Designing a nanobody against an MPN domain protein

A protein surface that mixes oily and charged side chains poses two problems at once: a binder must cover the nonpolar groups closely while leaving the charges with either water or a suitable partner. The site considered here, on an MPN domain-containing protein from an unclassified Nitrospirota bacterium, was such a surface, with tyrosines, phenylalanines and prolines lying among acids and lysines. All structures and binding effects described here were computed, not measured.

Target sequence: MFFFSRKSQIIIPDYLYDQMMDHARDEYPNECYGVLVGNPMNKIVFEVNRIYNLENDRTVDRYSFNPQELKLIQHTAKIQSLDILGFYHSHPDRGDKPSGYDREAAYPGYSYIIISINKEKKISAKSWSFSSEKEPFKEDEITVRKQKT

Starting nanobody sequence: QVQLVESGGGLVQAGGSLRLSCAVSGRTLSTTDVGWFRQAPGKEREFVATILSILDLTLYADSVKGRFTISRDTAKNMVFLQMNSLKIEDTALYYCAVARGGFGGRYGRPSSYAYWGQGTQVTVSS

A model of the two together, with the target as the first chain:
């Protein structure tokens, strides 16, 4: 009896989870994007940052974010002994499963939270990750924790 | 403008090692993603490895994981590919390439790269 293979997880305080959901509502029917920063050892999210997709020109990659902004977010996180844990984006009027494009644009080892929102304001979210180039996305566990007052 | 010059290719026996170099000019590596690709005769250009300027991320094709190591020297503006435990199947023309701008590109696709070197030949013999 050796290792139990753990399902990957990401732990999000409820007020940060709500901030992501609010971002998706604020941008509906457009896609919204963001970065999750937290403790890489225990996967607890400490901060979410809204980011802007530069994909105004549809002749480039769909997730063309400002690399200077991402570099600043990562640098600031590392000063606090934190790191980027993953990313989120919304699927207006689509499901919470990744597209083929989402898989091709993703990096291994990060959590990708996909937020589904529709015109009736029904909202759901799932987290996805993979560990190697040949693997498909696999669903992770999202744990939403109530923050103490 | 942006130029890439590969070097270090050659003939090597199976099981041997080789180190490729890519000199980059016209861009600083602190803000530039660089990939290595290879092309064997009659085949399409194939992803080998990428080193990203952010996230401190190095990415490898499954066929080379554990054998190849990508690295960079930002002061010399050079990227390296250390190739160990070489196999006959590693025989190819090896290219380095600079990614198009923006984060979130598909690193395993040649179309995600804007500038390419001329390539350096690696031939692995039995």
């Amino acid at each position: 009896m050796f290792f139990f293979s753990r399902k990957s997880q990401i732990i999000i305080p409820d007020y940060l989870y709500d901030q992501m959901m609010d971002h998706a509502r604020d941008e509906y029917p457009n896609e919204c994007y963001g970065v999750l920063v937290g403790n890489p050892m225990n996967k607890i999210v400490f901060e979410v940052n809204r980011i802007y997709n530069l994909e105004n020109d549809r002749t480039v990659d769909r997730y063309s974010f400002n690399p200077q902004e991402l570099k600043l977010i990562q640098h600031t996180a590392k000063i606090q002994s934190l790191d980027i844990l993953g990313f989120y984006h919304s699927h207006p009027d689509r499901g919470d499963k990744p597209s083929g494009y989402d898989r091709e644009a993703a990096y291994p080892g990060y959590s990708y939270i996909i937020i589904s929102i529709n015109k009736e304001k029904k909202i759901s979210a799932k987290s996805w990750s993979f560990s190697s180039e040949k693997e498909p996305f696999k669903e992770d566990e999202i744990t939403v924790r109530k923050q103490k007052t | 403008q942006v130029q890439l010059v590969e070097s270090g290719g050659g003939l090597v026996q199976a099981g041997g090692s080789l180190r490729l170099s890519c000199a980059v000019s016209g861009r600083t590596l602190s803000t530039t993603d660089v990939g290595w690709f290879r092309q064997a005769p009659g085949k399409e250009r194939e992803f080998v490895a990428t080193i990203l300027s952010i996230l401190d991320l190095t990415l490898y094709a499954d066929s080379v994981k554990g054998r190849f190591t990508i690295s960079r020297d930002t002061a010399k503006n050079m990227v390296f590919l250390q190739m160990n435990s070489l196999k006959i199947e590693d025989t190819a023309l090896y290219y380095c390439a600079v990614a198009r701008g923006g984060f979130g590109g598909r690193y395993g696709r040649p179309s995600s790269y804007a500038y390419w070197g001329q390539g350096t030949q690696v031939t692995v013999s039995s």

Residues are numbered sequentially along each chain, not by an antibody scheme. In the starting model, the nanobody's CDR2 loop laid L52, L55, L57 and L59 against target Y107, while binder D56 paired with target K78. From CDR3, F103 lay among target F65, L70, F87 and Y107, and R106 and R109 formed salt bridges with target E104. Each round mutated the best design so far, called the baseline, and all mutations refer to the binder.

Round 1. Introducing L55S and F103M lowered the predicted affinity. In the baseline, L55 rested on target Y107 and Y110, while F103 added a backbone hydrogen bond with target F65 to its nonpolar contacts. Serine would cover little of the tyrosines, and methionine would replace a rigid ring with a flexible chain. The variant could not be placed reliably on the target, and the round did not separate the two effects.

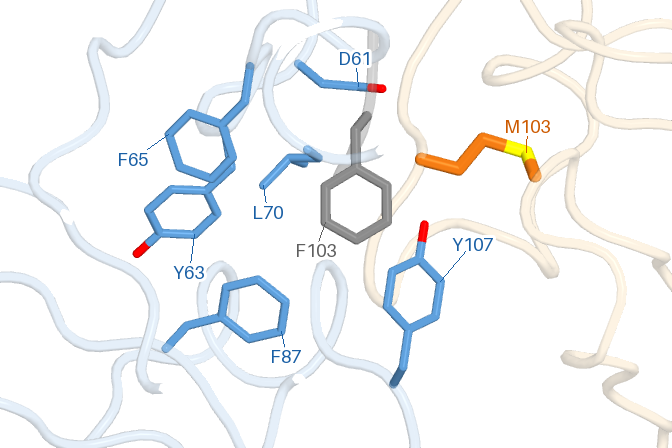
F103M near target F65, L70, F87 and Y107 in superposed models, with the old side chain gray, the new one orange and target residues blue. Throughout, dashed lines are the polar contacts of just the one model drawn; a bond that most other predictions lack is treated as absent in the text.

Round 2. With L57F, the binder likely ranked below the baseline. L57 of CDR2 had lain against target Y107, but the phenylalanine variant had no well-defined binding mode. Both side chains are hydrophobic, so the difficulty was probably the size or shape of the ring.

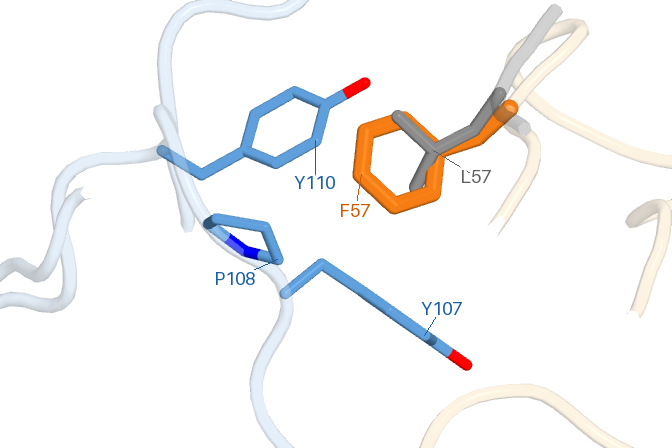
L57F beside target Y107, P108 and Y110.

Round 3. In the S30R and G105L variant, the modelled interaction was weakened. The backbone of S30, in CDR1, had hydrogen-bonded to target K71, and G105, in CDR3, had only grazed target A105 and Y107. An arginine near that lysine might be repelled, and leucine might alter the loop's path, but the pose was too uncertain to support either explanation.

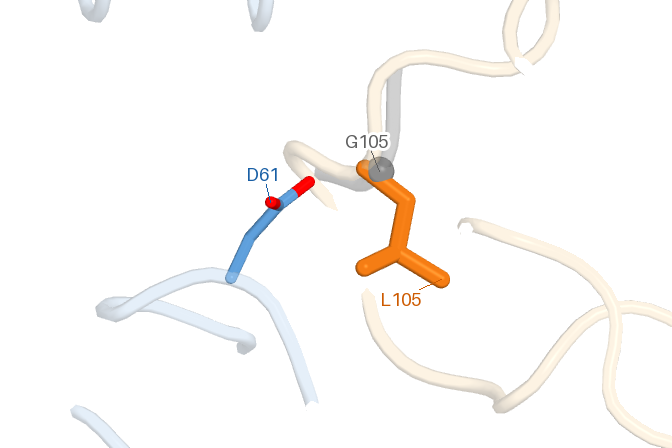
G105L near target D61.

Round 4. For S53G with L57F, the predicted interface was likely worse than the baseline's. S53 of CDR2 had made only marginal contact with target K71, and no dependable pose emerged for the variant. Since L57F alone had already ranked lower, the result showed only that glycine at 53 did not rescue it.

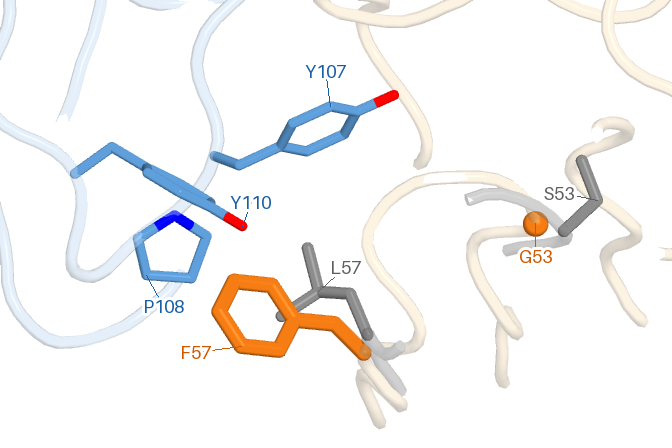
L57F and S53G, with target Y107, P108 and Y110.

Round 5. R106H was a non-event for predicted binding. Arginine had packed against target Y101 and E104 and formed a salt bridge with the latter. The shorter, mostly uncharged histidine kept only the packing on E104. That salt bridge thus appeared dispensable in this pose, perhaps because binder R109 also paired with E104. The baseline was retained.

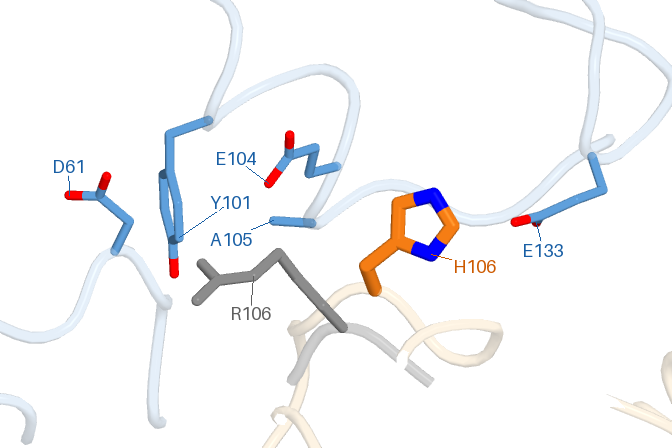
R106H among target D61, Y101, E104, A105 and E133.

Round 6. Between the baseline and the variant carrying G105D and R106S, the better predicted binder was the baseline. The pair added a negative charge and removed a positive one close to target D61 and E104, and the model no longer settled on a pose. Repulsion was a plausible cause, since losing the arginine's charge alone had been tolerated in round 5.

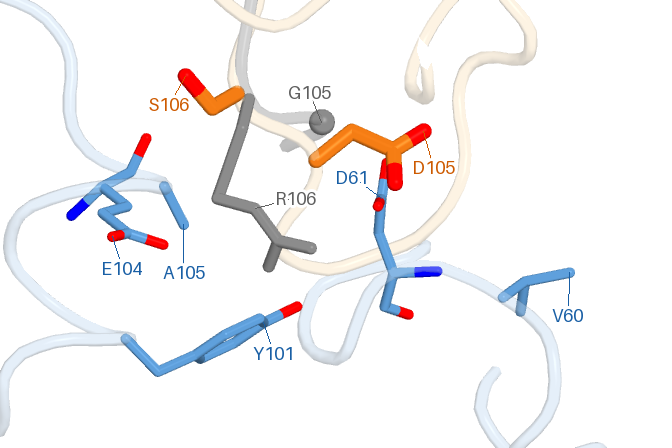
R106S and G105D near target V60, D61, Y101 and E104 in superposed models.

Round 7. Introducing L55F and F103P reduced the expected affinity. Phenylalanine added bulk where L55 had met target Y107 and Y110. Proline lacks an amide hydrogen and restricts the backbone, so it could have disturbed the hydrogen bond between position 103 and target F65. With no trustworthy pose, neither mutation could be singled out.

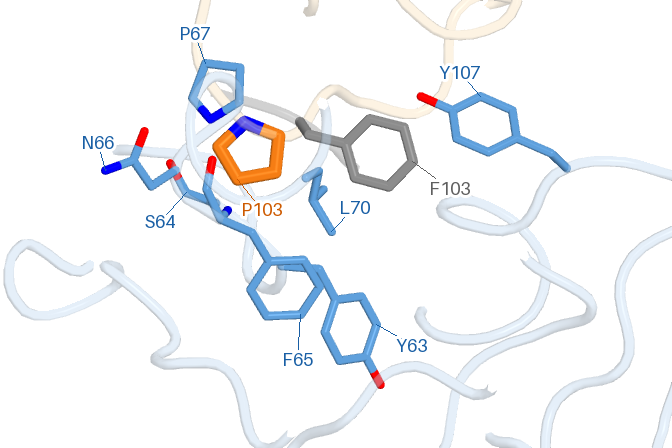
F103P near target F65, P67, L70 and Y107 in superposed models.

Round 8. With G101R and G105P, the binder likely ranked alongside the baseline, which was kept. Position 101 of CDR3 made no lasting contact as either glycine or arginine. P105 brushed target E104 and Y107, much as glycine had brushed A105 and Y107. The loop apparently tolerated both substitutions without gaining from them.

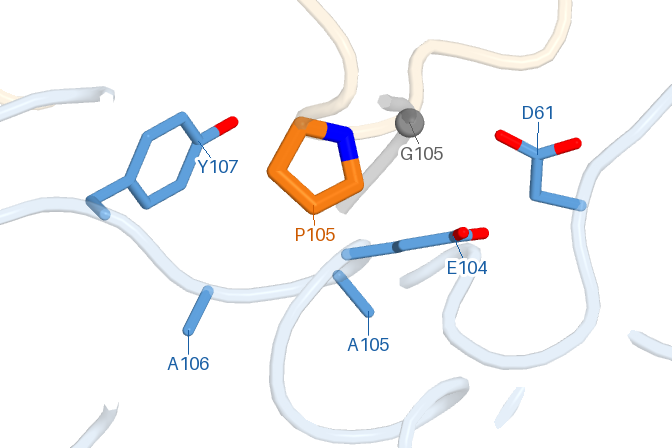
G105P near target D61, E104, A105 and Y107.

Round 9. In the F103M variant, the predicted interaction was strengthened. Methionine gave up the ring's packing and the backbone bond to target F65, and only skimmed target E104 and Y107. Elsewhere, binder L55 reached target F87, L57 reached target Y110, and G105 formed a backbone hydrogen bond with target A106. Removing the ring may have let both loops settle differently. The result also pointed to L55S as the liability in round 1. F103M was carried forward.

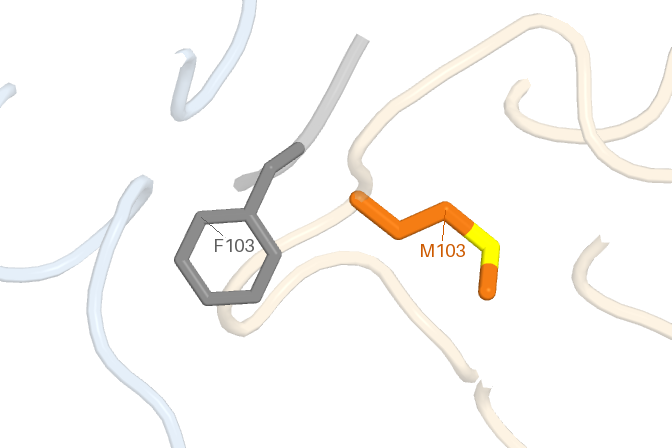
F103M in superposed models, with no target residue close enough to be drawn.

Round 10. For L57I with M103F, the computed interface was likely far worse than the baseline's. L57 had been lying across target Y107 and Y110, and isoleucine, which branches nearer the backbone, might not reproduce that fit. The reversion at 103 undid the previous gain, so the loss could not be assigned to L57I alone. The variant's placement was unresolved.

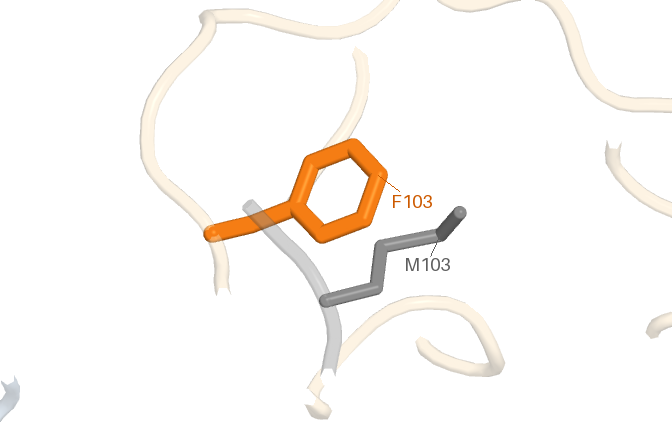
M103F, with no target residue within drawing distance.

Round 11. S53E with R106N was a large loss for predicted binding. In this baseline, the backbone of S53 hydrogen-bonded to target K71, while R106 packed on target E104 and bonded to its backbone. Asparagine has less reach than arginine, and glutamate put a larger, charged group into CDR2. No reliable pose remained to show which mattered.

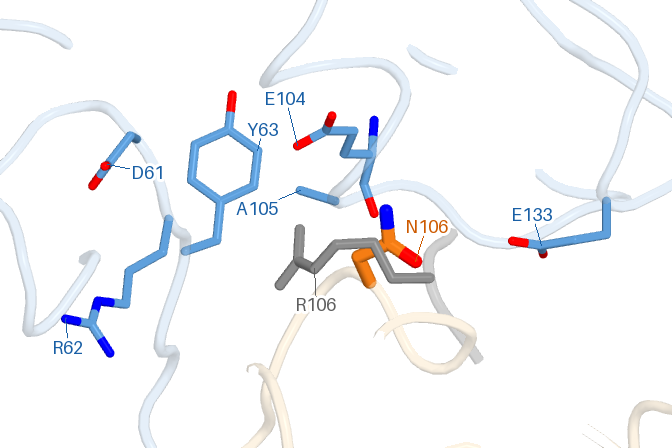
R106N near target D61, Y63, E104 and E133.

Round 12. Between the baseline and the variant carrying I54A and G105Y, the variant was by far the better predicted binder. Alanine kept isoleucine's contacts with target P67 and K71, while Y105 exchanged glycine's backbone bonds to target E104 and A106 for packing on target D61. The whole pose shifted. Framework residue D62 engaged target E133 and K134, although binder L55 left target F87 and Y110. In the new pose, binder M103 bonded to the backbone of target F65, and R106 formed a salt bridge with target D61. Less bulk in CDR2 and more in CDR3 may have reseated the nanobody, but neither mutation was tested alone. Both were carried forward.

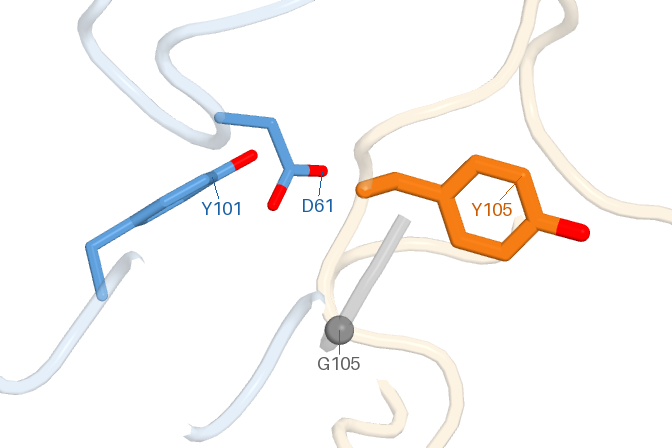
G105Y beside target D61 and Y101 in superposed models.

Round 13. Introducing M103F and R106G sharply lowered the predicted affinity. M103 now packed on target P67, L70 and Y107. R106 hydrogen-bonded to target V60 and D61, paired with the charge of D61, and lay against target Y101 and E104. Glycine could supply none of those side-chain interactions, and phenylalanine had already proved the poorer choice at 103. The variant lacked a credible pose.

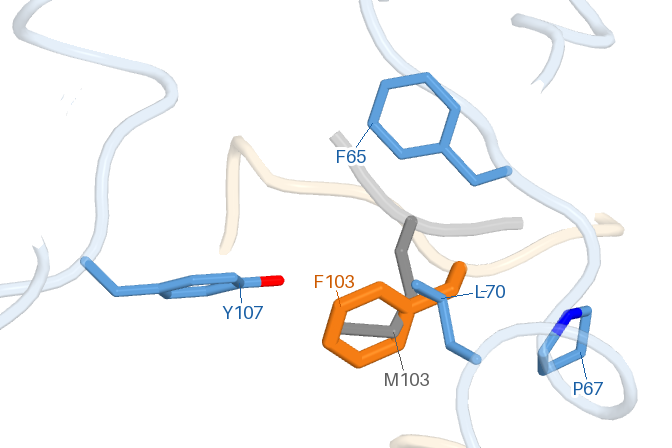
M103F among target F65, P67, L70 and Y107.

Round 14. With L57K and S112K, the binder likely ranked far below the baseline. K57 kept contact with target Y110 but lost target Y107, suggesting that a charged chain covered this patch poorly. In CDR3, K112 lost serine's hydrogen bond to target D61 and found no steady partner, despite its complementary charge. Binder D62 also lost its hydrogen bonds to target E133 and K134, and new contacts from L55, G104 and Y105 did not compensate.

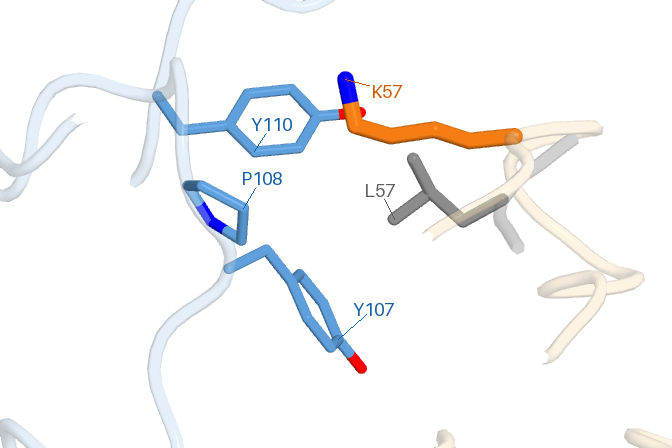
L57K beside target Y107, P108 and Y110.

Round 15. In the G108R and S111I variant, the modelled interaction was strengthened. Glycine at 108 had made no stable contact, whereas arginine packed against target E133 and formed a salt bridge with it. S111 had scarcely reached target V60, whereas isoleucine packed on it. Each CDR3 substitution matched its neighbour's chemistry, although their shares of the gain were unknown. Binder T31 and G102 also gained contacts with target Q68 and S64, respectively, while D62 lost its bond to the target E133 backbone. Both mutations were carried forward.

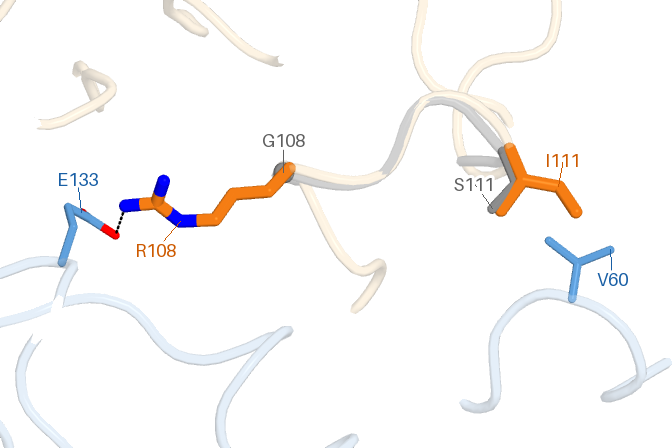
G108R and S111I with target E133 and V60.

Round 16. For L55F with L57K, the predicted interface was likely far worse than the baseline's. F55 reached target L70, Q74, I84 and F87, but gave up leucine's contact with target Y107 and its backbone hydrogen bond to Q74. K57 again lost target Y107. New packing elsewhere apparently could not make up for withdrawing two side chains from that tyrosine.

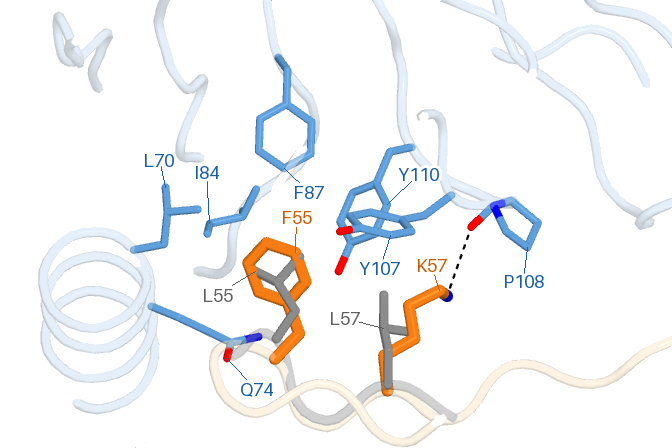
L55F and L57K among target L70, Q74, I84, F87, Y107 and Y110.

Round 17. A54I with R106G was a major loss for predicted binding. Isoleucine contacted target L70 and K71 in place of P67 and K71, and the salt bridge between binder D56 and target K78 disappeared. G106 retained only a backbone bond to target D61. Binder R109 took over the interactions with target V60 and D61, yet this was not enough. Either crowding at 54 or lost packing at 106 could have contributed.

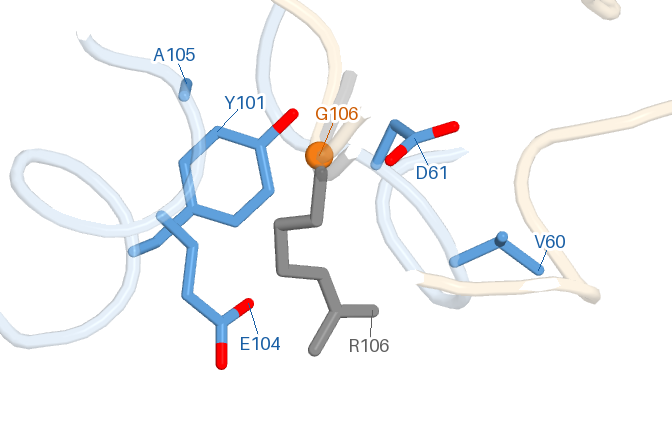
R106G near target V60, D61, Y101 and E104.

Round 18. Between the baseline and the variant carrying A54E and R106K, the baseline was much the better predicted binder. Lysine kept the packing on target Y101 and E104 but none of arginine's bonds to target V60 and D61, suggesting that charge alone could not replace the guanidinium group. E54 lay against the nonpolar target residues P67 and L70, a poor setting for a carboxylate. The bridge from binder D56 to target K78 was lost again, and binder R72 came close to the like-charged target K71.

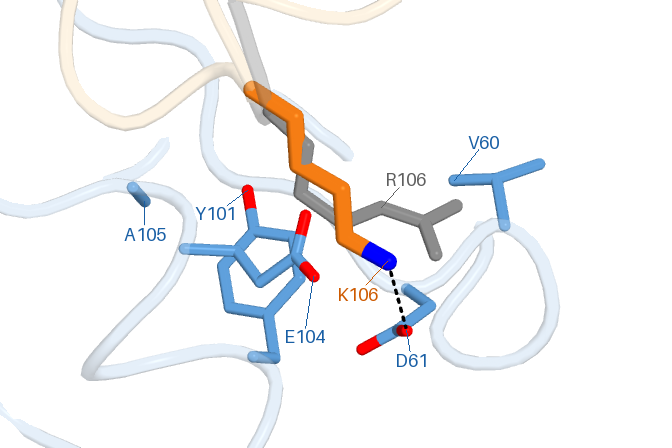
R106K near target V60, D61, Y101 and E104.

The best design was that of round 15, which carried I54A, F103M, G105Y, G108R and S111I. It ranked far above the starting nanobody in predicted binding, and its interface was modelled with confidence.

Final nanobody sequence: QVQLVESGGGLVQAGGSLRLSCAVSGRTLSTTDVGWFRQAPGKEREFVATILSALDLTLYADSVKGRFTISRDTAKNMVFLQMNSLKIEDTALYYCAVARGGMGYRYRRPISYAYWGQGTQVTVSS

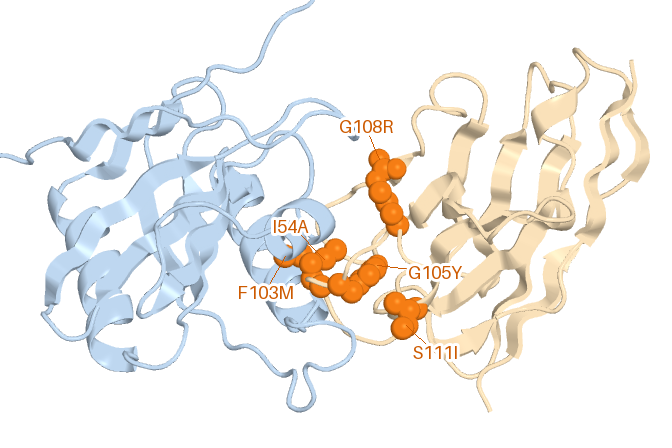
The final complex, with the target pale blue, the binder pale orange and the side chains that differ from the start shown as orange spheres.

Taken together, the predictions favored a nonpolar cover for target Y107, P108 and Y110, supplied by binder leucines 52, 55, 57 and 59. Every variant that replaced L55 or L57 ranked lower, although only L57F was tested alone. Methionine was preferred to phenylalanine at binder 103, where the final design packed on target L70 and bonded to the backbone of target F65. Alanine at binder 54, facing target P67 and K71, was favored together with tyrosine at 105, against target D61.

Around this core, the models favored well-placed polar partners: binder R106 and S112 for target D61, R109 for target E104, R108 for target E133, and D56 for target K78, with binder I111 covering target V60. Histidine had sufficed at 106 in the starting pose, but once arginine engaged D61, every variant lacking it fared far worse, always with a second mutation present. The changes to avoid, on these predictions, were rings or charges in place of the CDR2 leucines, larger side chains at 54 in the final pose, an acid at 105, and the loss of R106.